Researcher: The target is the head-to-tail stopper, with this sequence: MNEQDVNRLNTWHFILARPSEIILTPRNREKTTGGGWKYVELPPRPPQTLRIIELGMNTTPPILTLTDGKQREVEFWLLGPWDAQIEIDDIWTATDGRVWQVGDIIRDNGYETRALVTERGK

The starting minibinder is: DEELEKQIELVRKAMKRNYKRHLAILAIENGGKIDEEDIKELEELFKKVYKILIEIVIEEVRRRRRRRR

Computed backbone of the complex, before any changes:
Amino acid sequence: MNEQDVNRLNTWHFILARPSEIILTPRNREKTTGGGWKYVELPPRPPQTLRIIELGMNTTPPILTLTDGKQREVEFWLLGPWDAQIEIDDIWTATDGRVWQVGDIIRDNGYETRALVTERGK
Amino acid sequence: DEELEKQIELVRKAMKRNYKRHLAILAIENGGKIDEEDIKELEELFKKVYKILIEIVIEEVRRRRRRRR
């Protein structure tokens, strides 16, 4: 048993305490014939159990610089296991029709994945 | 014996760090305040996880000793 095994099991059970099932859609950037860029949606990833970490009213939201250079406030985090299938520019549509976008990912500790999320078009 | 105690201490130290980490996440969600229900939930979670990990450690030590015999 090593420390990473302990950290990964703790992370998984923390997620399971308040889980959400989320289906992310990956995207690529492709050049248009007019010299601009567009996002192209790829097949959706498998459903994943993740935990949504909302920012409290008194928390100053971090600022993301998105792939297209635009700056946005973080709305919430997704917490996933170390091997979660989450990448920058992934999107999903909530039941209320709002579209969420992954702007940054933190996974360098080897035991968890944190995705910083903002609303698309905001 | 000594190997078992070393493994249990590893688990205890890592559990303390994880508790602090998850408590910090709950603080972010609540703007610096954590309600009693969130603390209770976290404590019950940690009791469960600790129990699982200790059982794994004991079985790993037993398995290594059987192989040496």
């Amino acid at each position: 048993m090593n420390e990473q095994d302990v950290n990964r099991l703790n992370t998984w059970h923390f997620i399971l305490a308040r889980p959400s099932e989320i289906i992310l859609t990956p995207r690529n950037r492709e050049k248009t014939t007019g010299g601009g860029w567009k996002y192209v949606e790829l097949p959706p990833r498998p459903p994943q159990t993740l935990r949504i970490i909302e920012l409290g009213m008194n928390t100053t939201p971090p600022i993301l610089t998105l792939t297209d250079g635009k700056q946005r406030e973080v709305e919430f985090w997704l917490l996933g296991p170390w091997d979660a299938q989450i990448e920058i520019d992934d999107i999903w549509t909530a039941t209320d029709g709002r579209v969420w976008q992954v702007g940054d990912i933190i996974r360098d500790n080897g035991y968890e994945t944190r995705a910083l999320v903002t609303e698309r078009g905001k | 014996d000594e190997e078992l105690e070393k493994q249990i201490e590893l688990v205890r130290k890592a559990m303390k760090r994880n508790y602090k980490r998850h408590l910090a996440i709950l603080a972010i969600e609540n703007g610096g305040k954590i309600d009693e229900e969130d603390i209770k939930e976290l404590e019950e979670l940690f009791k469960k996880v600790y129990k699982i990990l200790i059982e794994i450690v004991i079985e790993e030590v037993r398995r290594r000793r059987r192989r040496r015999r």

Modeller: All structures and binding effects here are model predictions, not experimental findings.

Researcher: The first trial changes the binder with A14W and I28Y in helix 1 and F46Y in helix 2. A14 touches target V6, and F46 touches target N10. I28 rests on target W77 and makes a backbone hydrogen bond to target G56.

Modeller: Predicted binding is essentially unchanged, so we keep the starting design. W14 extends to target N2 and E3, Y28 shifts to target L55 and T59, and Y46 stays on target N10. Binder L10 and M15 lose contacts, perhaps offsetting the gains.

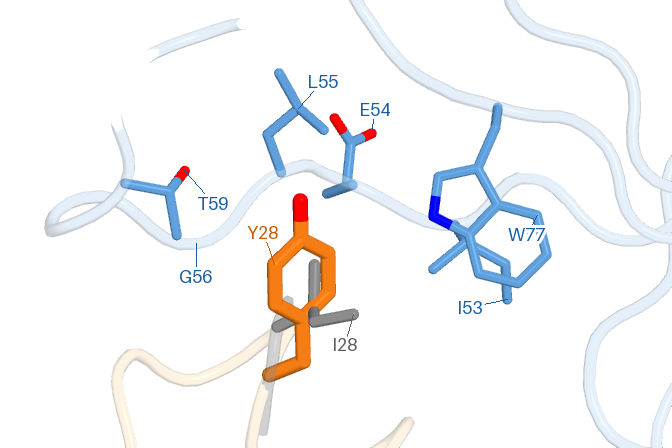
I28Y near target G56, T59 and W77, with the old side chain gray, the new one orange and target residues blue. Only one of the repeated predictions is pictured each time, with dashes for its possible hydrogen bonds; the text follows the consensus of the predictions, so the two can differ.

Researcher: What about R17F and L53E? Binder R17 forms a salt bridge with target E3, while L53, in helix 2, lies against target M1, V6 and L9.

Modeller: This ranks far lower, with no reliable pose. Putting a charge against that hydrophobic patch is a plausible cause, though R17F may contribute.

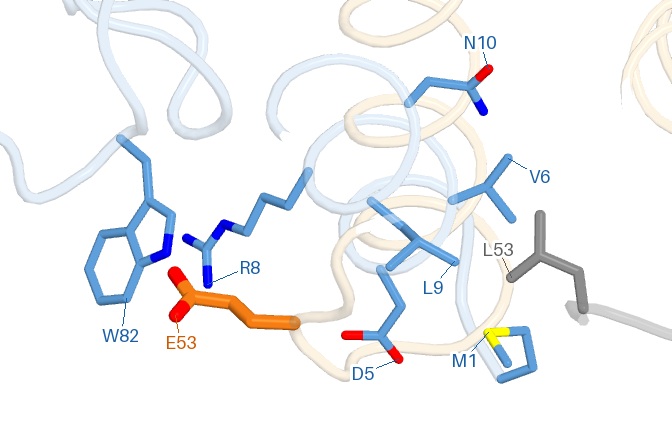
L53E laid onto the earlier design's pose, near target M1, V6 and L9.

Researcher: And A14F with L26N? In helix 1, binder A14 meets target V6 and L26 meets target F14.

Modeller: Predicted binding is sharply reduced. The new phenylalanine reaches target N2, E3 and V6, but N26 only grazes target F14 and R51. Since a bulky residue at binder position 14 was tolerated earlier, I suspect the small, polar asparagine, which covers the target's ring poorly.

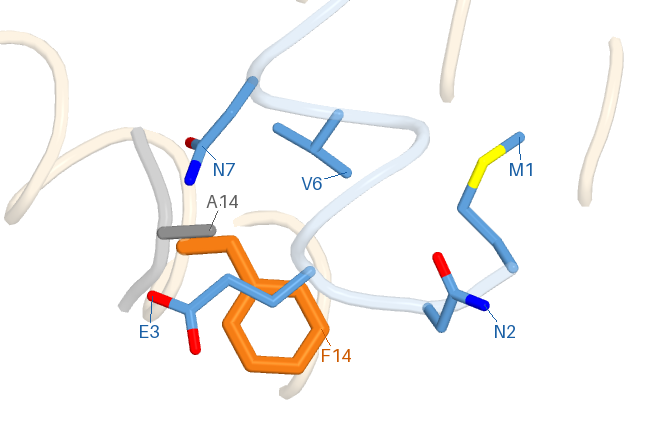
A14F beside target N2, E3 and V6.

Researcher: Next come M15R, L26W and K48L. Binder M15 touches target V6 and N10, L26 sits on target F14, and K48 just brushes target H13.

Modeller: The variant is predicted to bind much worse, and its placement is uncertain. Tryptophan may be too bulky there, or arginine may suit target V6 poorly, but no dependable contacts separate these ideas.

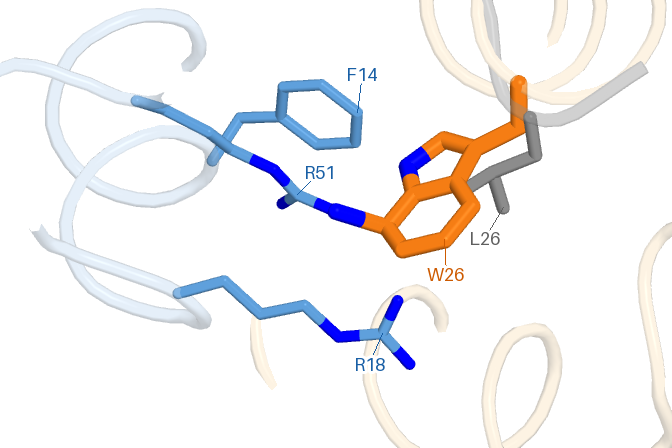
L26W with target F14, R18 and R51.

Researcher: How do V49I and E60K fare in helix 2? Binder V49 contacts target L9, N10 and H13, and E60 hydrogen bonds to the backbone of target M1.

Modeller: The ranking hardly moves. I49 keeps target N10 and H13, while K60 loses the hydrogen bond, which therefore looks dispensable. We still carry no changes forward.

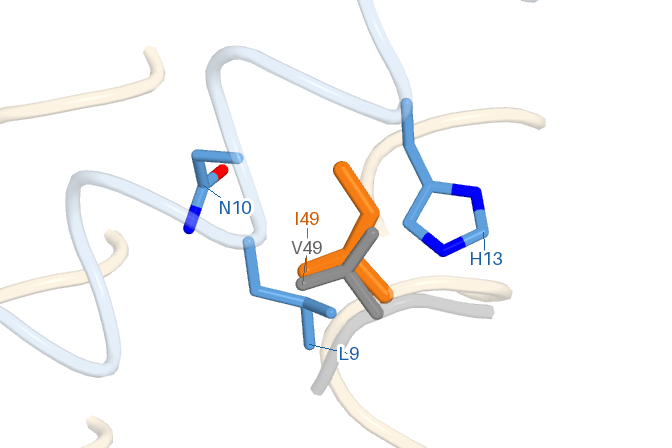
V49I against target L9, N10 and H13.

Researcher: Consider N18A, E29R and F46L. Binder N18 hydrogen bonds to target N7, and both it and F46 touch target N10. E29, at the end of helix 1, pairs with target R51 and rests on target I53.

Modeller: Predicted binding is weaker. A18 loses the hydrogen bond, L46 scarcely reaches target N10, and R29 puts a positive charge near target R18. Any of these could contribute.

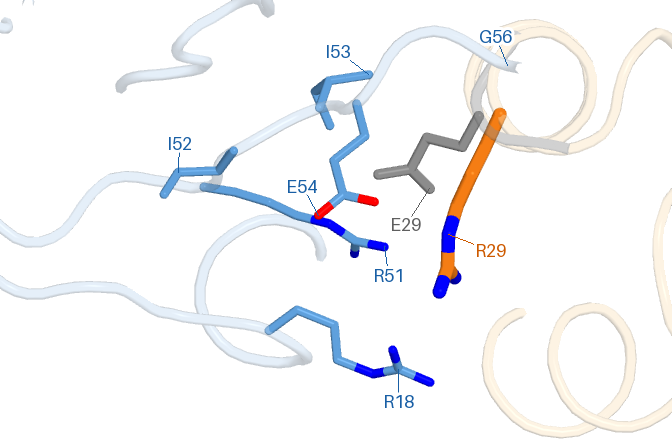
E29R near target R18, R51 and I53.

Researcher: What happens with R17E and E41Q? Binder R17 has its salt bridge to target E3, and E41, in helix 2, has one to target R18.

Modeller: Predicted binding stays about level. Neither new residue holds a steady contact, and binder D38 also loses its bridge to target R18. These charge pairs seem to add little, perhaps because water competes for them.

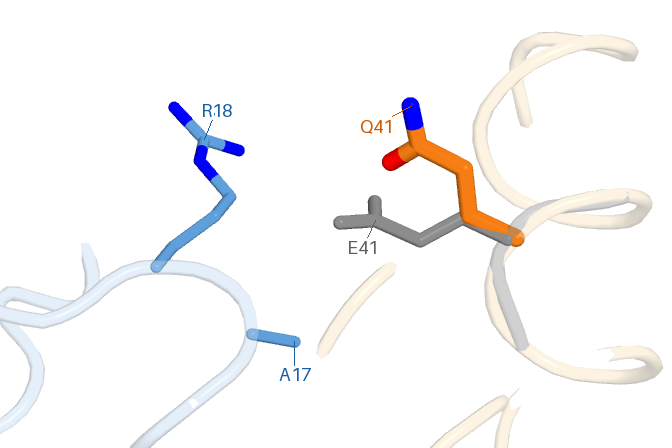
E41Q beside target A17 and R18.

Researcher: Then R17K, E29Q and E60D? The original residues bond to target E3, R51 and the M1 backbone, respectively.

Modeller: It ranks about the same, so the working design remains the starting one. K17 preserves the salt bridge, while D60 loses steady contact. Q29 stays on target I53 and makes a backbone hydrogen bond to target G56, suggesting that this position can do without a negative charge.

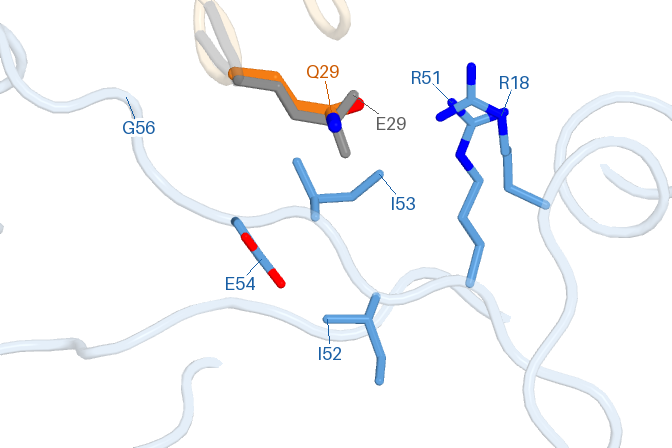
E29Q with target R51, I53 and G56.

Researcher: Now take H22Y and L26Y, a turn apart on helix 1. Both original residues touch target F14, and H22 also touches target N10.

Modeller: Predicted binding is improved, and this becomes the working design. Both tyrosines lie against target F14, and Y22 hydrogen bonds to the backbone of target N10 and T11. Binder N18 also gains a hydrogen bond to target N10. Tyrosine probably suits this surface by offering a ring for packing and a hydroxyl for polar neighbours, although neither change is tested alone.

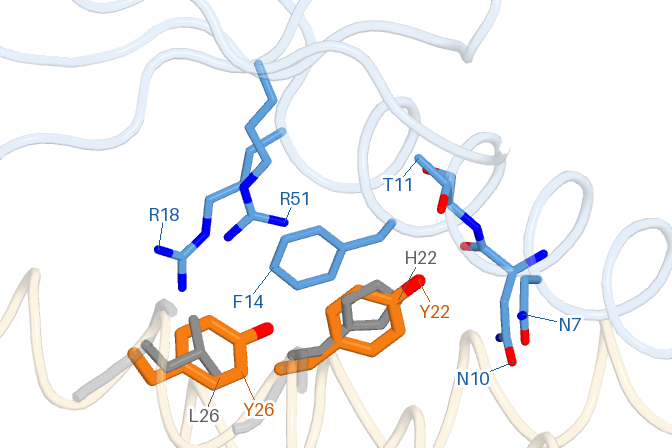
H22Y and L26Y around target N10, T11 and F14.

Researcher: On that background, what do Q7K, N18Q and E60R do? Binder Q7 and E60 hydrogen bond to the target's M1 backbone, and N18 bonds to target N7 and N10.

Modeller: The design is predicted to bind worse. K7 and R60 give up their bonds, and Q18 trades its own for one to target Y111. Asparagine's shorter reach may fit the target's asparagines better, but the other changes cloud that reading.

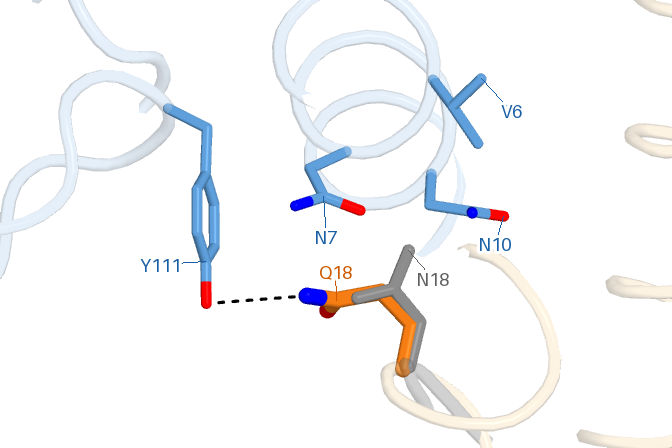
N18Q among target N7, N10 and Y111.

Researcher: And L10Y, F46M and I56V? Binder L10 touches target N2, F46 touches target N10, and I56 touches target M1.

Modeller: That ranks lower. Y10 adds a hydrogen bond to the target's E3 backbone, and V56 keeps its contact. However, M46 barely meets target N10, and binder N18 loses its bond there. Position 46 may need a ring to span the gap.

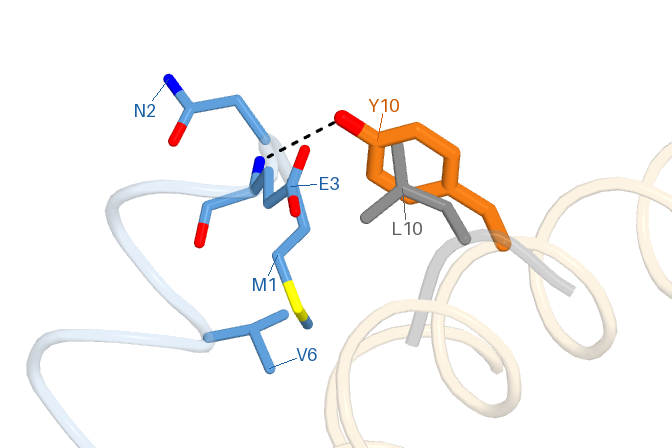
L10Y near target M1, N2, E3 and V6.

Researcher: What of the neighbouring changes E41D and L42Y? Binder E41 touches target A17 and forms salt bridges with target R18 and R51, while L42 lies on target F14.

Modeller: Predicted binding is far weaker. Neither replacement keeps a steady contact, and binder Y22 loses its bond to the target's N10 backbone. E41Q was tolerated in the starting design, so a poor fit of tyrosine beside target F14 is the likelier explanation.

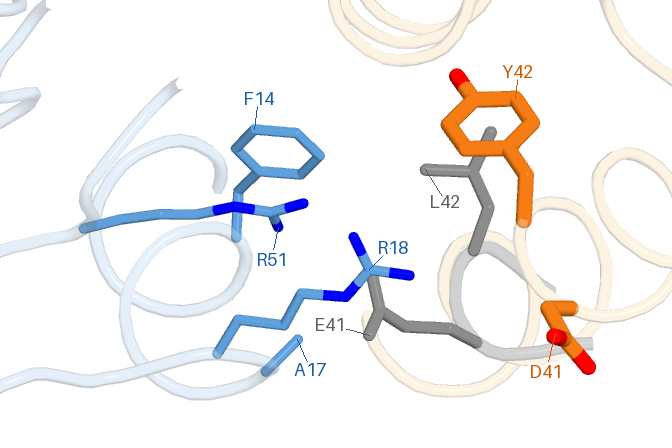
E41D and L42Y with target F14, A17, R18 and R51.

Researcher: Another trial pairs L10P with E29L. Binder L10 meets target N2, and E29 now bridges to target R18 while resting on target I53.

Modeller: It ranks much lower. L29 retains target I53, but P10 has no stable contact, and binder I25 comes away from target F14 and I53. Proline lacks the backbone hydrogen a helix needs, so it may distort helix 1.

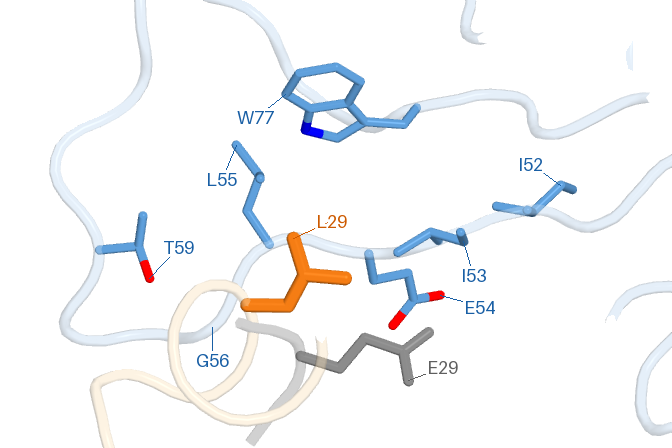
E29L beside target I53 and G56.

Researcher: How about E29K and E41V? Both binder glutamates pair with target R18, and E41 also pairs with target R51.

Modeller: Predicted binding is greatly reduced, and no trustworthy pose emerges. Each glutamate has been neutralised separately without harm, but removing both and adding a positive charge near the target's arginines may be too much.

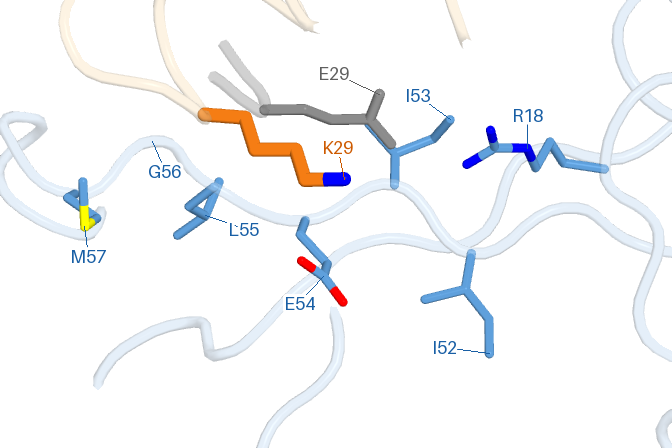
E29K near target R18 and I53.

Researcher: Next are G31E, F46L and E60S. Binder G31, in the loop between the helices, makes a backbone hydrogen bond to target N58. F46 touches target N10, and E60 bonds to target M1.

Modeller: This is predicted to bind far worse, even though E31 adds hydrogen bonds to target M57 and N58. L46 again barely reaches target N10, and S60 loses steady contact. The loop may also need glycine's flexibility, since binder I28 loses a backbone bond to target T59.

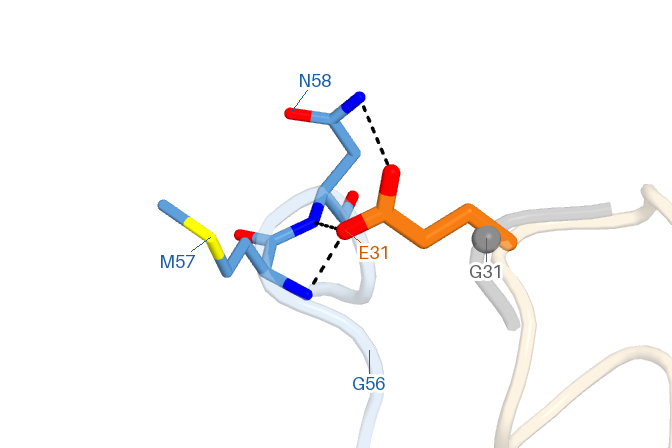
G31E against target G56, M57 and N58.

Researcher: What follows from R21M and Y22N? Binder R21 touches target Y111 and pairs with target E112, close to the like-charged target R114. Y22 covers target N10 and F14 and bonds to the target's backbone.

Modeller: The ranking drops steeply. M21 makes only glancing contact. N22 still touches target F14 and bonds to target N10, but the backbone bonds disappear. Losing both the ring and these polar anchors probably loosens helix 1.

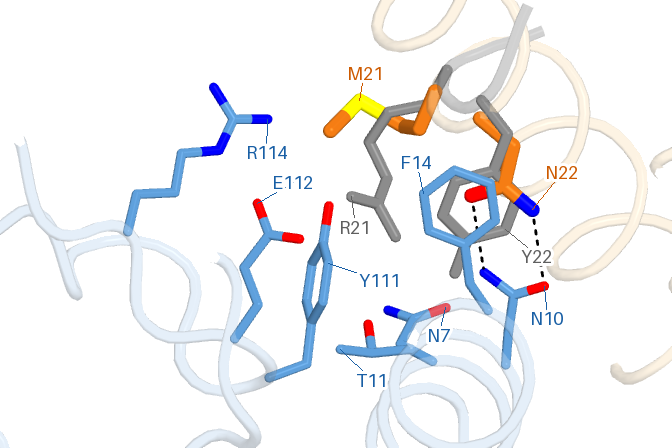
R21M and Y22N with target N10, F14, E112 and R114.

Researcher: And L10M, R21Y and I28A? Binder L10 touches target N2, and R21 sits by target E112 and R114. I28 touches target L55 and makes backbone bonds to target G56 and T59.

Modeller: Predicted binding is stronger, and all three changes join the working design. M10 spreads across target M1, N2, E3 and V6. Y21 hydrogen bonds to target E112 and R114, plausibly relieving charge repulsion. A28 keeps the backbone bond to target G56, and binder Y26 gains a bond to target R51. The credit cannot be divided among the changes.

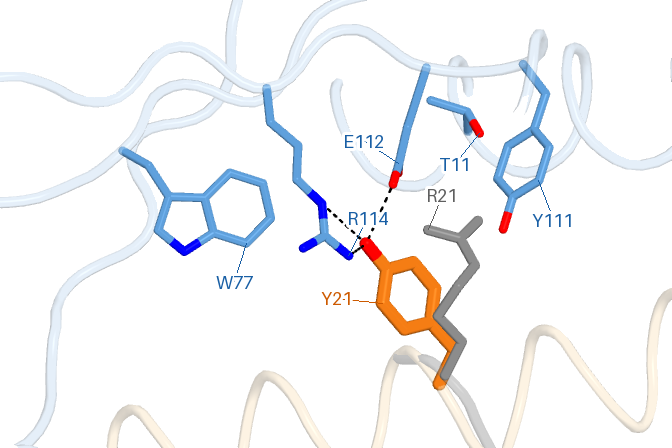
R21Y beside target Y111, E112 and R114.

Researcher: From there, what about Y21W, Y26R and L53M? Binder Y21 bonds to target E112 and R114. Y26 lies against target F14, R18 and R51, and L53 against target M1, V6 and L9.

Modeller: It is predicted to bind much worse. M53 keeps the same partners, but W21 loses target R114, and R26 brings positive charge close to target R18 and R51. Repulsion and lost packing on target F14 are likely causes.

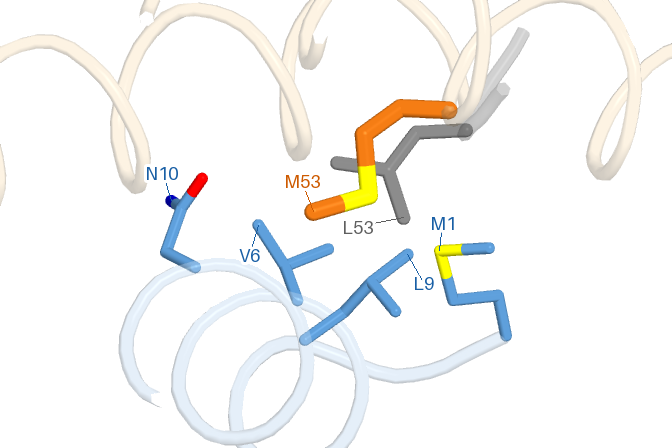
L53M against target M1, V6 and L9.

Researcher: Which design ranks highest overall?

Modeller: The one carrying L10M, R21Y, H22Y, L26Y and I28A. It ranks above the start and has a confidently predicted interface: DEELEKQIEMVRKAMKRNYKYYLAIYAAENGGKIDEEDIKELEELFKKVYKILIEIVIEEVRRRRRRRR

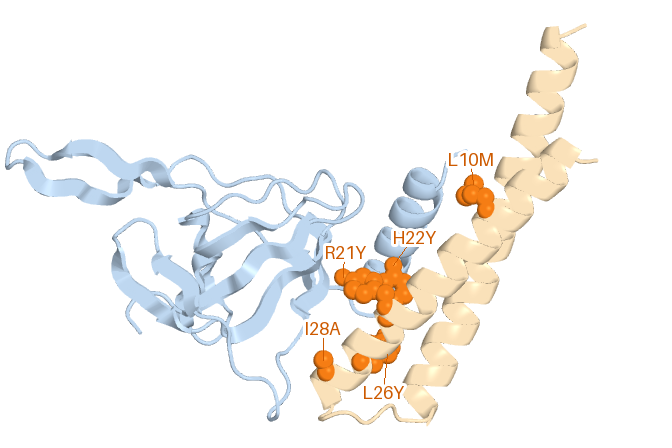
The final complex, with the target pale blue, the binder pale orange and the side chains that differ from the start as orange spheres.

Researcher: What does this target want from a binder?

Modeller: The predictions favor surrounding target F14 with tyrosines at binder positions 22 and 26 and the aliphatic I25, L42 and L45. Near target N10, they favor asparagine at binder position 18 and an aromatic ring at 46. Binder Y21 suits the oppositely charged target E112 and R114, while binder M10, L53, I56 and V57 cover the target's N-terminal patch. Binder A28 and G31 hold the target's loop through backbone bonds, and positions 17 and 60 tolerate charge reversal.

The predictions argue against positive charge at binder positions 26 and 29, near target R18 and R51, and against charge at 53, tyrosine at 42 or proline within helix 1. Every trial combines changes, so these preferences remain inferences.